# Reading side-chain edits in a minibinder against molybdopterin synthase

The starting design was a helical minibinder of 76 residues, modelled against the catalytic subunit of molybdopterin synthase.

Target sequence: MKLFEITDQPLSLDEAARRVSRPDCGAITTFAGIVRGETATAEGVRGTDFLNYEAYTEMAEAMMARIGEEIMQQWPKVKAVSILHRVGRLEIGEPSVVIAVATPHRGDGCFEACQYAIERLKAIVPIWKEENWSDGQVWVEGPRQPELAIAYRKPEKNM

Starting binder: MYIWYFFKGVPEEDLDKGAEKYVAELKKLMEEGGLEFAPEKAAEAYAKAAKSRNPRLRKIGERIVAKLEELRRKNQ

The binder's M1 and Y2 made backbone hydrogen bonds to the target around K122 and V125. Helix 2 lay against target M59, I124 and R66, helix 3 covered target Y56 and W128, and the following loop reached target E130 and N132.

All structures and effects described here came from computation, with no experiment behind them. Each trial was compared with the parent sequence, meaning the best design up to that point.

## 1. W4Y + A45F + Y46W

Binder W4 rested on target K129, while in helix 3, A45 touched target Y56 and Y46 touched target Y56 and W128. The variant was predicted to bind worse and was set aside.

Y4 moved to target E141 and G142, F45 spread over target E54, A55, Y56 and W128, and W46 kept only W128. The binder shifted, losing contacts that included the salt bridge from its K41 to target E58. Added bulk on helix 3 may have displaced it, although no edit was tested alone.

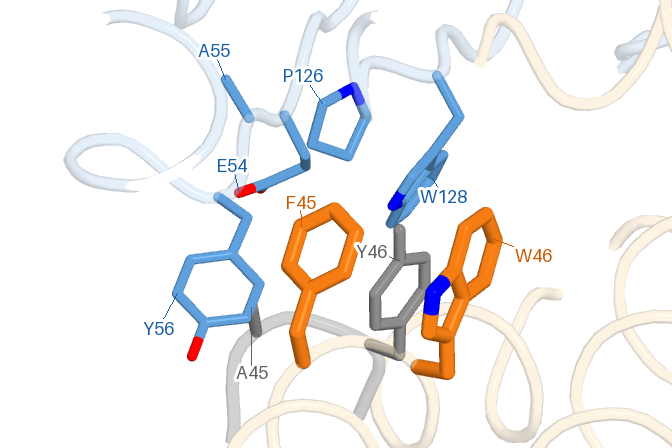
A45F and Y46W beside target E54, Y56 and W128, with old side chains in gray, new ones in orange and target residues in blue. In every panel, a dashed line is a polar contact in that particular model; only those that persist from model to model count as bonds in the text.

## 2. Y2F + Y46F

Both edits removed a hydroxyl. Binder Y2 had hydrogen-bonded to target H85 while sitting among L121, K122 and I127, and binder Y46 lay against target Y56 and W128. The pair was expected to help, and this became the parent sequence.

F2 gave up the H85 bond but added packing against target V125, and F46 kept both aromatic partners. Binder I3 gained a backbone hydrogen bond to target I127, while binder K41 lost its salt bridge. The rings alone seemed sufficient for packing at both sites.

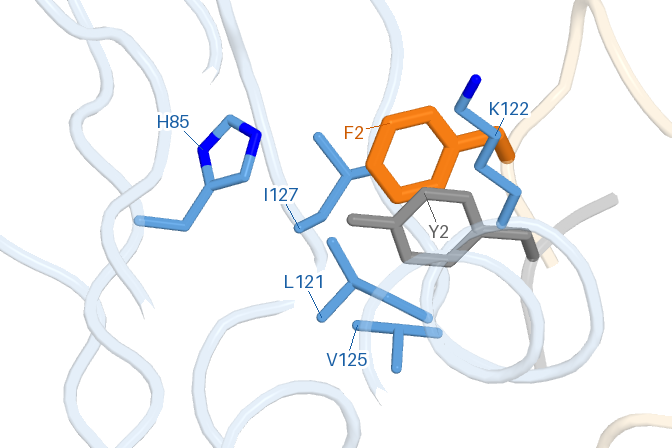
Y2F among target H85, L121, K122, V125 and I127.

## 3. S52E + N54H + R56G

Binder S52 and the backbone of N54 hydrogen-bonded to target E130. N54 also met target V138, W139 and V140, and binder R56 reached target V140 and the E141 backbone. Predicted binding was far worse.

The variant could not be placed reliably, leaving its contacts unknown. Plausibly, a glutamate beside target E130 was repelled, while glycine removed the arginine's contacts and loosened helix 4.

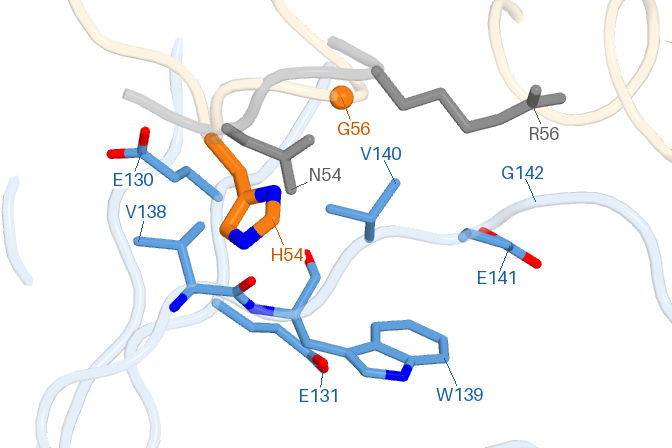
N54H and R56G, laid onto the parent's pose, near target E130 and V138 through E141.

## 4. S52H

Here only binder S52, the loop residue bonded to target E130, was changed. Histidine was expected to hurt greatly, and no dependable binding arrangement emerged.

Histidine can form hydrogen bonds too, so size or geometry was the likelier problem. A need for a small residue here would also fit the glutamate in trial 3.

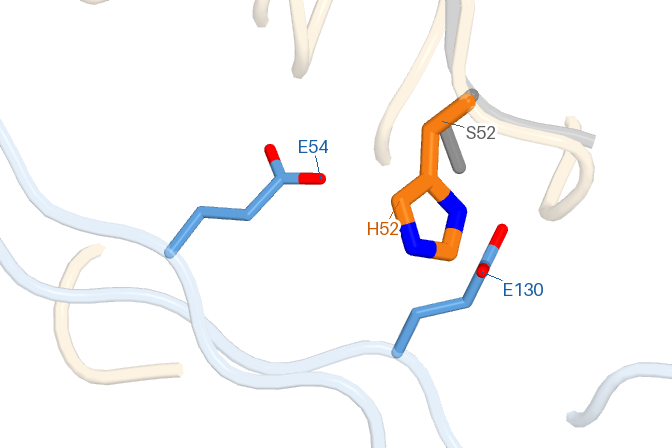
S52H, superimposed on the parent's pose, with target E54 and E130.

## 5. G33E

Binder G33, in helix 2, had no consistent contact with the target. With glutamate there, the design was predicted to bind better, and the edit joined the parent sequence.

E33 lay against target M63 and R66 and formed a salt bridge with the arginine. Those additions apparently outweighed the nearby negative charge of target E69. Replacing glycine may also have steadied the helix.

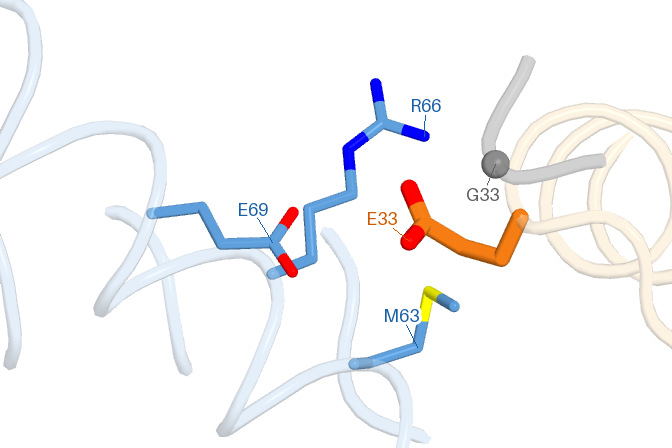
G33E facing target M63, R66 and E69.

## 6. K41F + R53W

Binder K41 only grazed target Y56 and E58. Binder R53 hydrogen-bonded to target N132 and, through its backbone, to E130. Making both aromatic gave a design predicted to bind far worse.

Its placement was too uncertain to read contacts from. Tryptophan may have suited the polar loop site poorly, but the phenylalanine could have contributed as well.

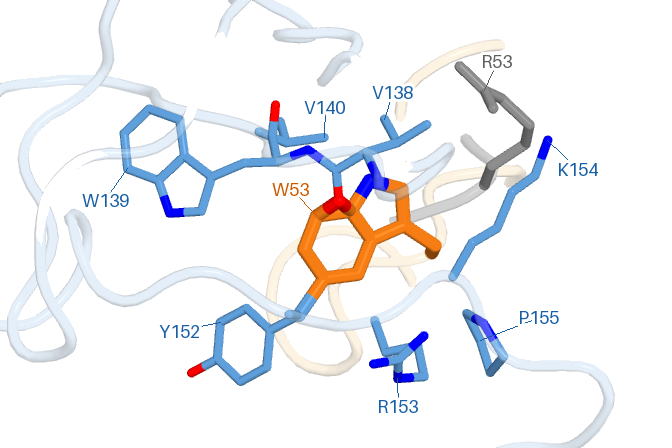
R53W with target V138, W139, V140 and Y152 through P155.

## 7. Y5F + L29Y + A49I

Binder Y5 touched target K122 and A123, L29 nestled among target M59, M63 and I124, and A49 sat against target W128. Together, the edits were expected to hurt badly.

No trustworthy pose was found. Tyrosine and isoleucine both added bulk where the parent already touched the target, making crowding a reasonable guess, though the lost hydroxyl at position 5 could also have mattered.

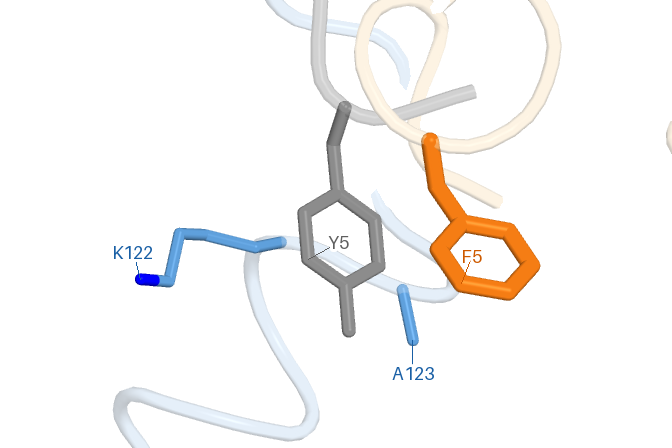
Y5F, overlaid on the parent's pose, next to target K122 and A123.

## 8. Y5W

This edit enlarged the helix 1 ring that lay on target K122 and A123. The prediction was for much worse binding, with no convincing placement on the target.

Aromatic character alone was evidently insufficient. The site may prefer tyrosine's particular shape and hydroxyl, which would be compatible with trial 7.

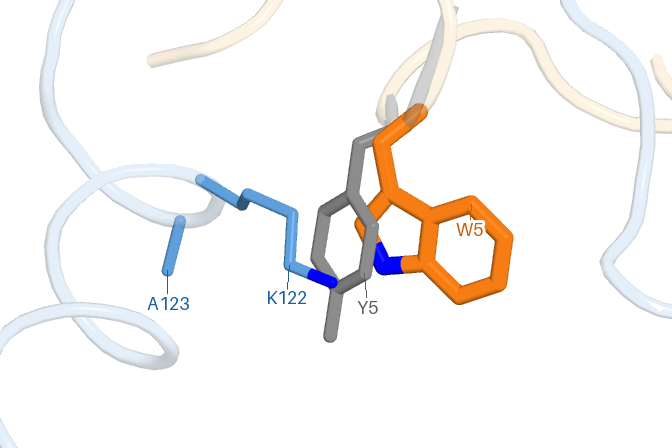
Y5W, laid onto the parent's pose, beside target K122 and A123.

## 9. F2Y + E25Q + N54S

Binder F2 was tucked against target L121, K122, V125 and I127. Binder E25 had no lasting contact, and N54 by now touched only target V138. This combination was predicted to bind better and was carried forward as the parent sequence.

Y2 regained the hydrogen bond to target H85, Q25 brushed target A123, and S54 stayed on V138. Binder W4 gained packing with target I127 and W128, although a few contacts elsewhere disappeared. The restored hydroxyl may have helped, but the opposite swap was part of an improvement in trial 2, so neither ring was shown to be superior.

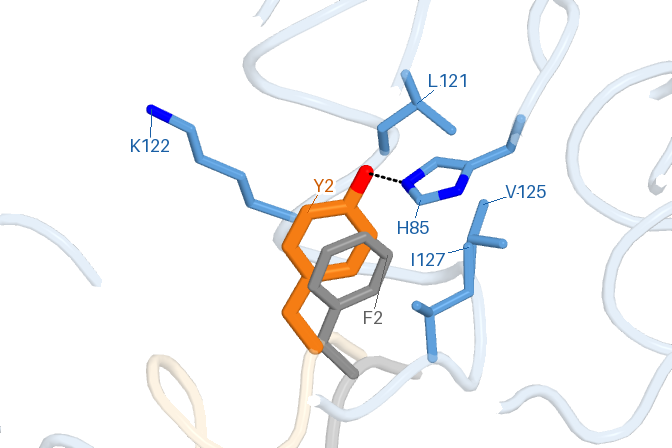
F2Y with target H85, L121, K122, V125 and I127.

## 10. K8M + K28I + L29D

Binder K8 leaned on target P143, K28 had no regular partner, and L29 occupied the patch formed by target M59, M63 and I124. These edits were expected to hurt severely.

The complex could not be modelled with confidence. Aspartate was the natural suspect, since burying a charge against hydrophobic side chains is costly, but its effect was not separated from the others.

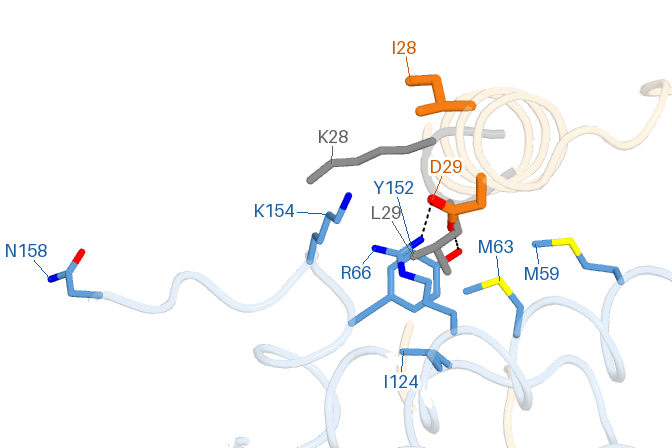
L29D and K28I with target M59, M63, R66 and I124.

## 11. E33R

The charge was reversed at binder E33, which touched target M63, paired with R66 and sat near E69. The resulting design was predicted to bind far worse.

R33 nevertheless formed a salt bridge with target E69, hydrogen-bonded to the A62 backbone and lay along A62, M63 and R66. Binder L29 lost touch with target M59. The contacts did not clearly explain so large a drop, though exchanging attraction to target R66 for a like charge may have contributed.

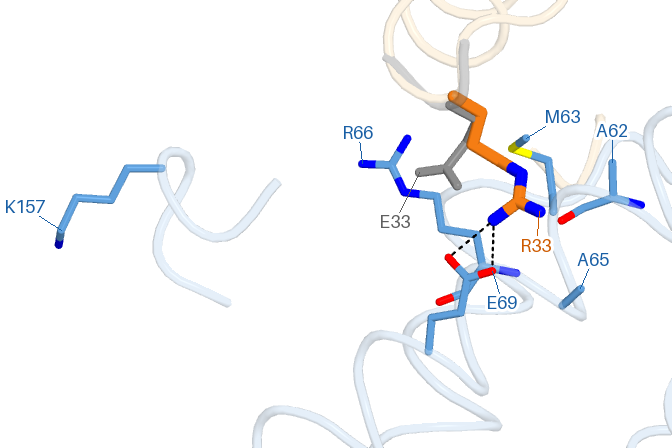
E33R near target A62, M63, R66 and E69.

## 12. W4G + L29V

Two binder side chains were shortened: W4, which spanned target Y53, I127, W128, K129 and E141, and L29, which met target M59, M63 and I124. Binding was predicted to be much worse.

G4 merely skimmed target V140 and E141, and V29 kept the methionines but no longer reached I124. Lost packing at one or both sites was the likely cause.

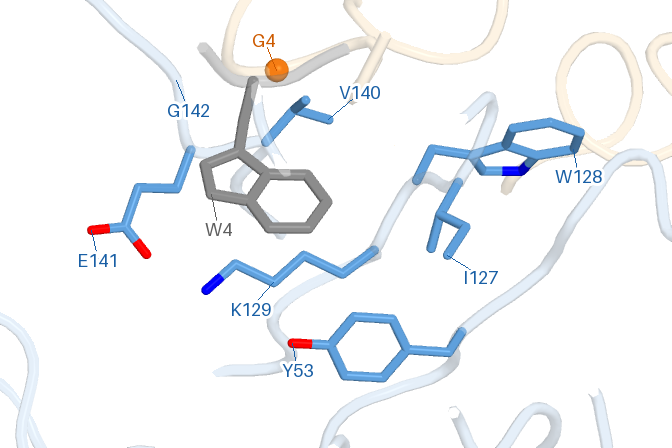
W4G with target Y53, I127, W128, K129 and E141.

## 13. Y2E + W4D + K41D

Acidic residues replaced binder Y2, which bonded to target H85 and touched L121, K122 and I127; binder W4, with its broad footprint around target W128; and binder K41, at the fringe of target Y56 and E58. The set was expected to hurt by a wide margin.

The pose changed. E2 kept its backbone bonds and formed a salt bridge with target K122, but lost the ring's other partners. D4 retained only target K129, and D41 hardly reached target Y56. A new charge pair apparently could not replace the aromatic packing.

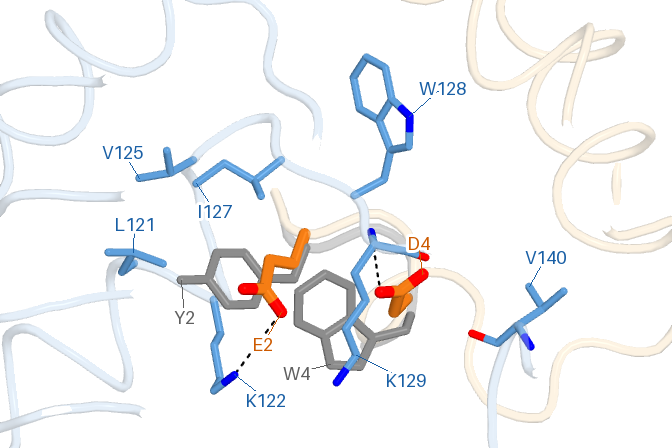
Y2E and W4D beside target L121, K122, I127, W128 and K129.

## 14. L35F

Binder L35, in the loop after helix 2, made only glancing contact with target A62. The phenylalanine variant was predicted to bind far worse.

F35 settled more fully against A62, binder L26 gained target P126, and binder M1 traded a backbone bond to target K122 for one to I124. These contacts offered no clear explanation for the result.

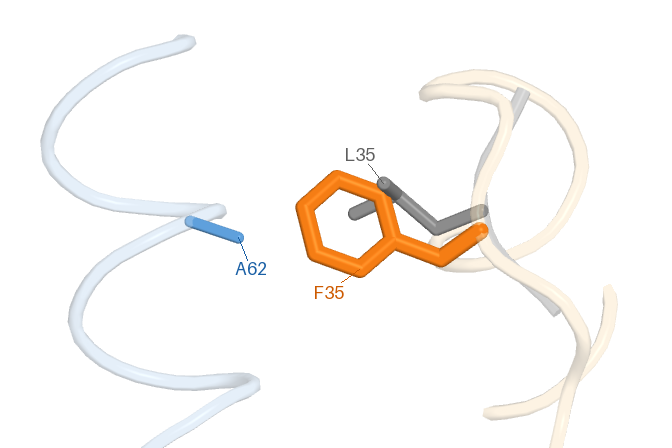
L35F next to target A62.

## 15. F6L + L26Y + L29F

Binder F6 had no persistent target contact, L26 touched target M59, and L29 touched target M59, M63 and I124. The three edits were expected to hurt substantially, and the binder's position became uncertain.

Two new rings may have overfilled the face of helix 2. Changing F6 could also have disturbed the binder's own packing.

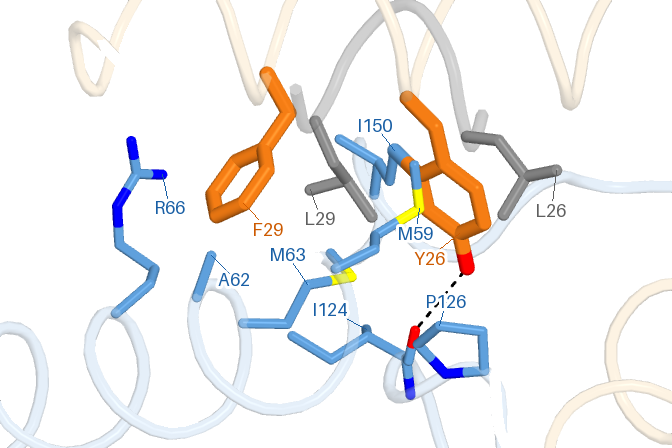
L29F and L26Y with target M59, M63, I124 and P126.

## 16. L29H

Binder L29 was changed on its own, at the patch of target M59, M63 and I124. Histidine left the design predicted to bind far worse.

H29 held on to target M63 and I124 but lost M59, and contacts at the binder's N-terminus rearranged. A flat, polar ring probably matched this greasy surface poorly. A preference for leucine's shape and hydrophobicity would also fit the tyrosine, aspartate, valine and phenylalanine variants, though each carried other edits.

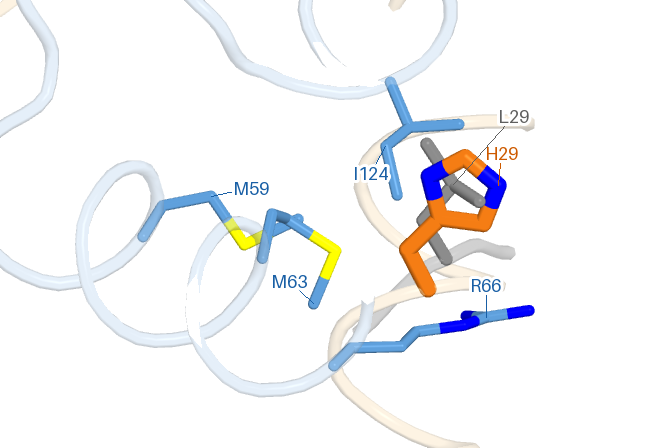
L29H among target M59, M63, R66 and I124.

## The best design and what the predictions favored

The best design was the parent sequence from trial 9. It differed from the start by E25Q + G33E + Y46F + N54S and was predicted to bind far better. Of those edits, only G33E was tested alone.

Final binder: MYIWYFFKGVPEEDLDKGAEKYVAQLKKLMEEEGLEFAPEKAAEAFAKAAKSRSPRLRKIGERIVAKLEELRRKNQ

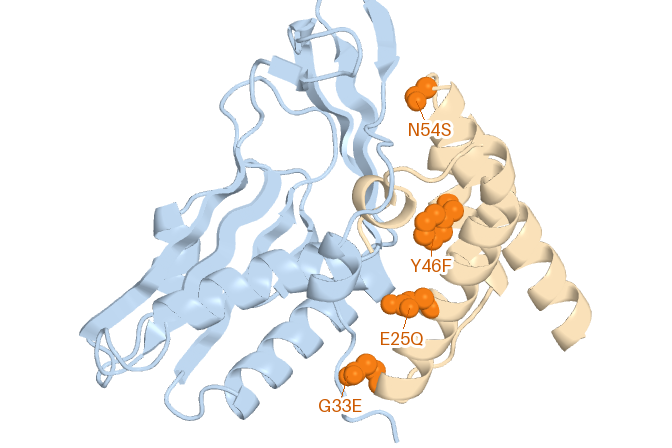
The whole final complex, with the target in pale blue, the binder in pale orange and side chains that differ from the start as orange spheres.

The predictions favored a binder whose first three residues made backbone hydrogen bonds along the target between K122 and I127, with aromatic side chains alongside: tyrosine or phenylalanine at position 2, tryptophan at 4 and tyrosine at 5. On helix 2, they favored leucine at 29 for target M59, M63 and I124, and glutamate at 33, which joined binder E32 in pairing with target R66.

The best model covered target Y56 and W128 with phenylalanine at binder position 46 and alanines at 42, 45 and 49. Beyond them, the binder's small, polar S52 and its neighbour R53 hydrogen-bonded to the target strand at E130 and N132.

Single edits argued against tryptophan at 5, histidine at 29 or 52, arginine at 33 and phenylalanine at 35. Combined edits suggested, less directly, avoiding the loss of the N-terminal rings and any extra bulk on the hydrophobic faces of helices 2 and 3.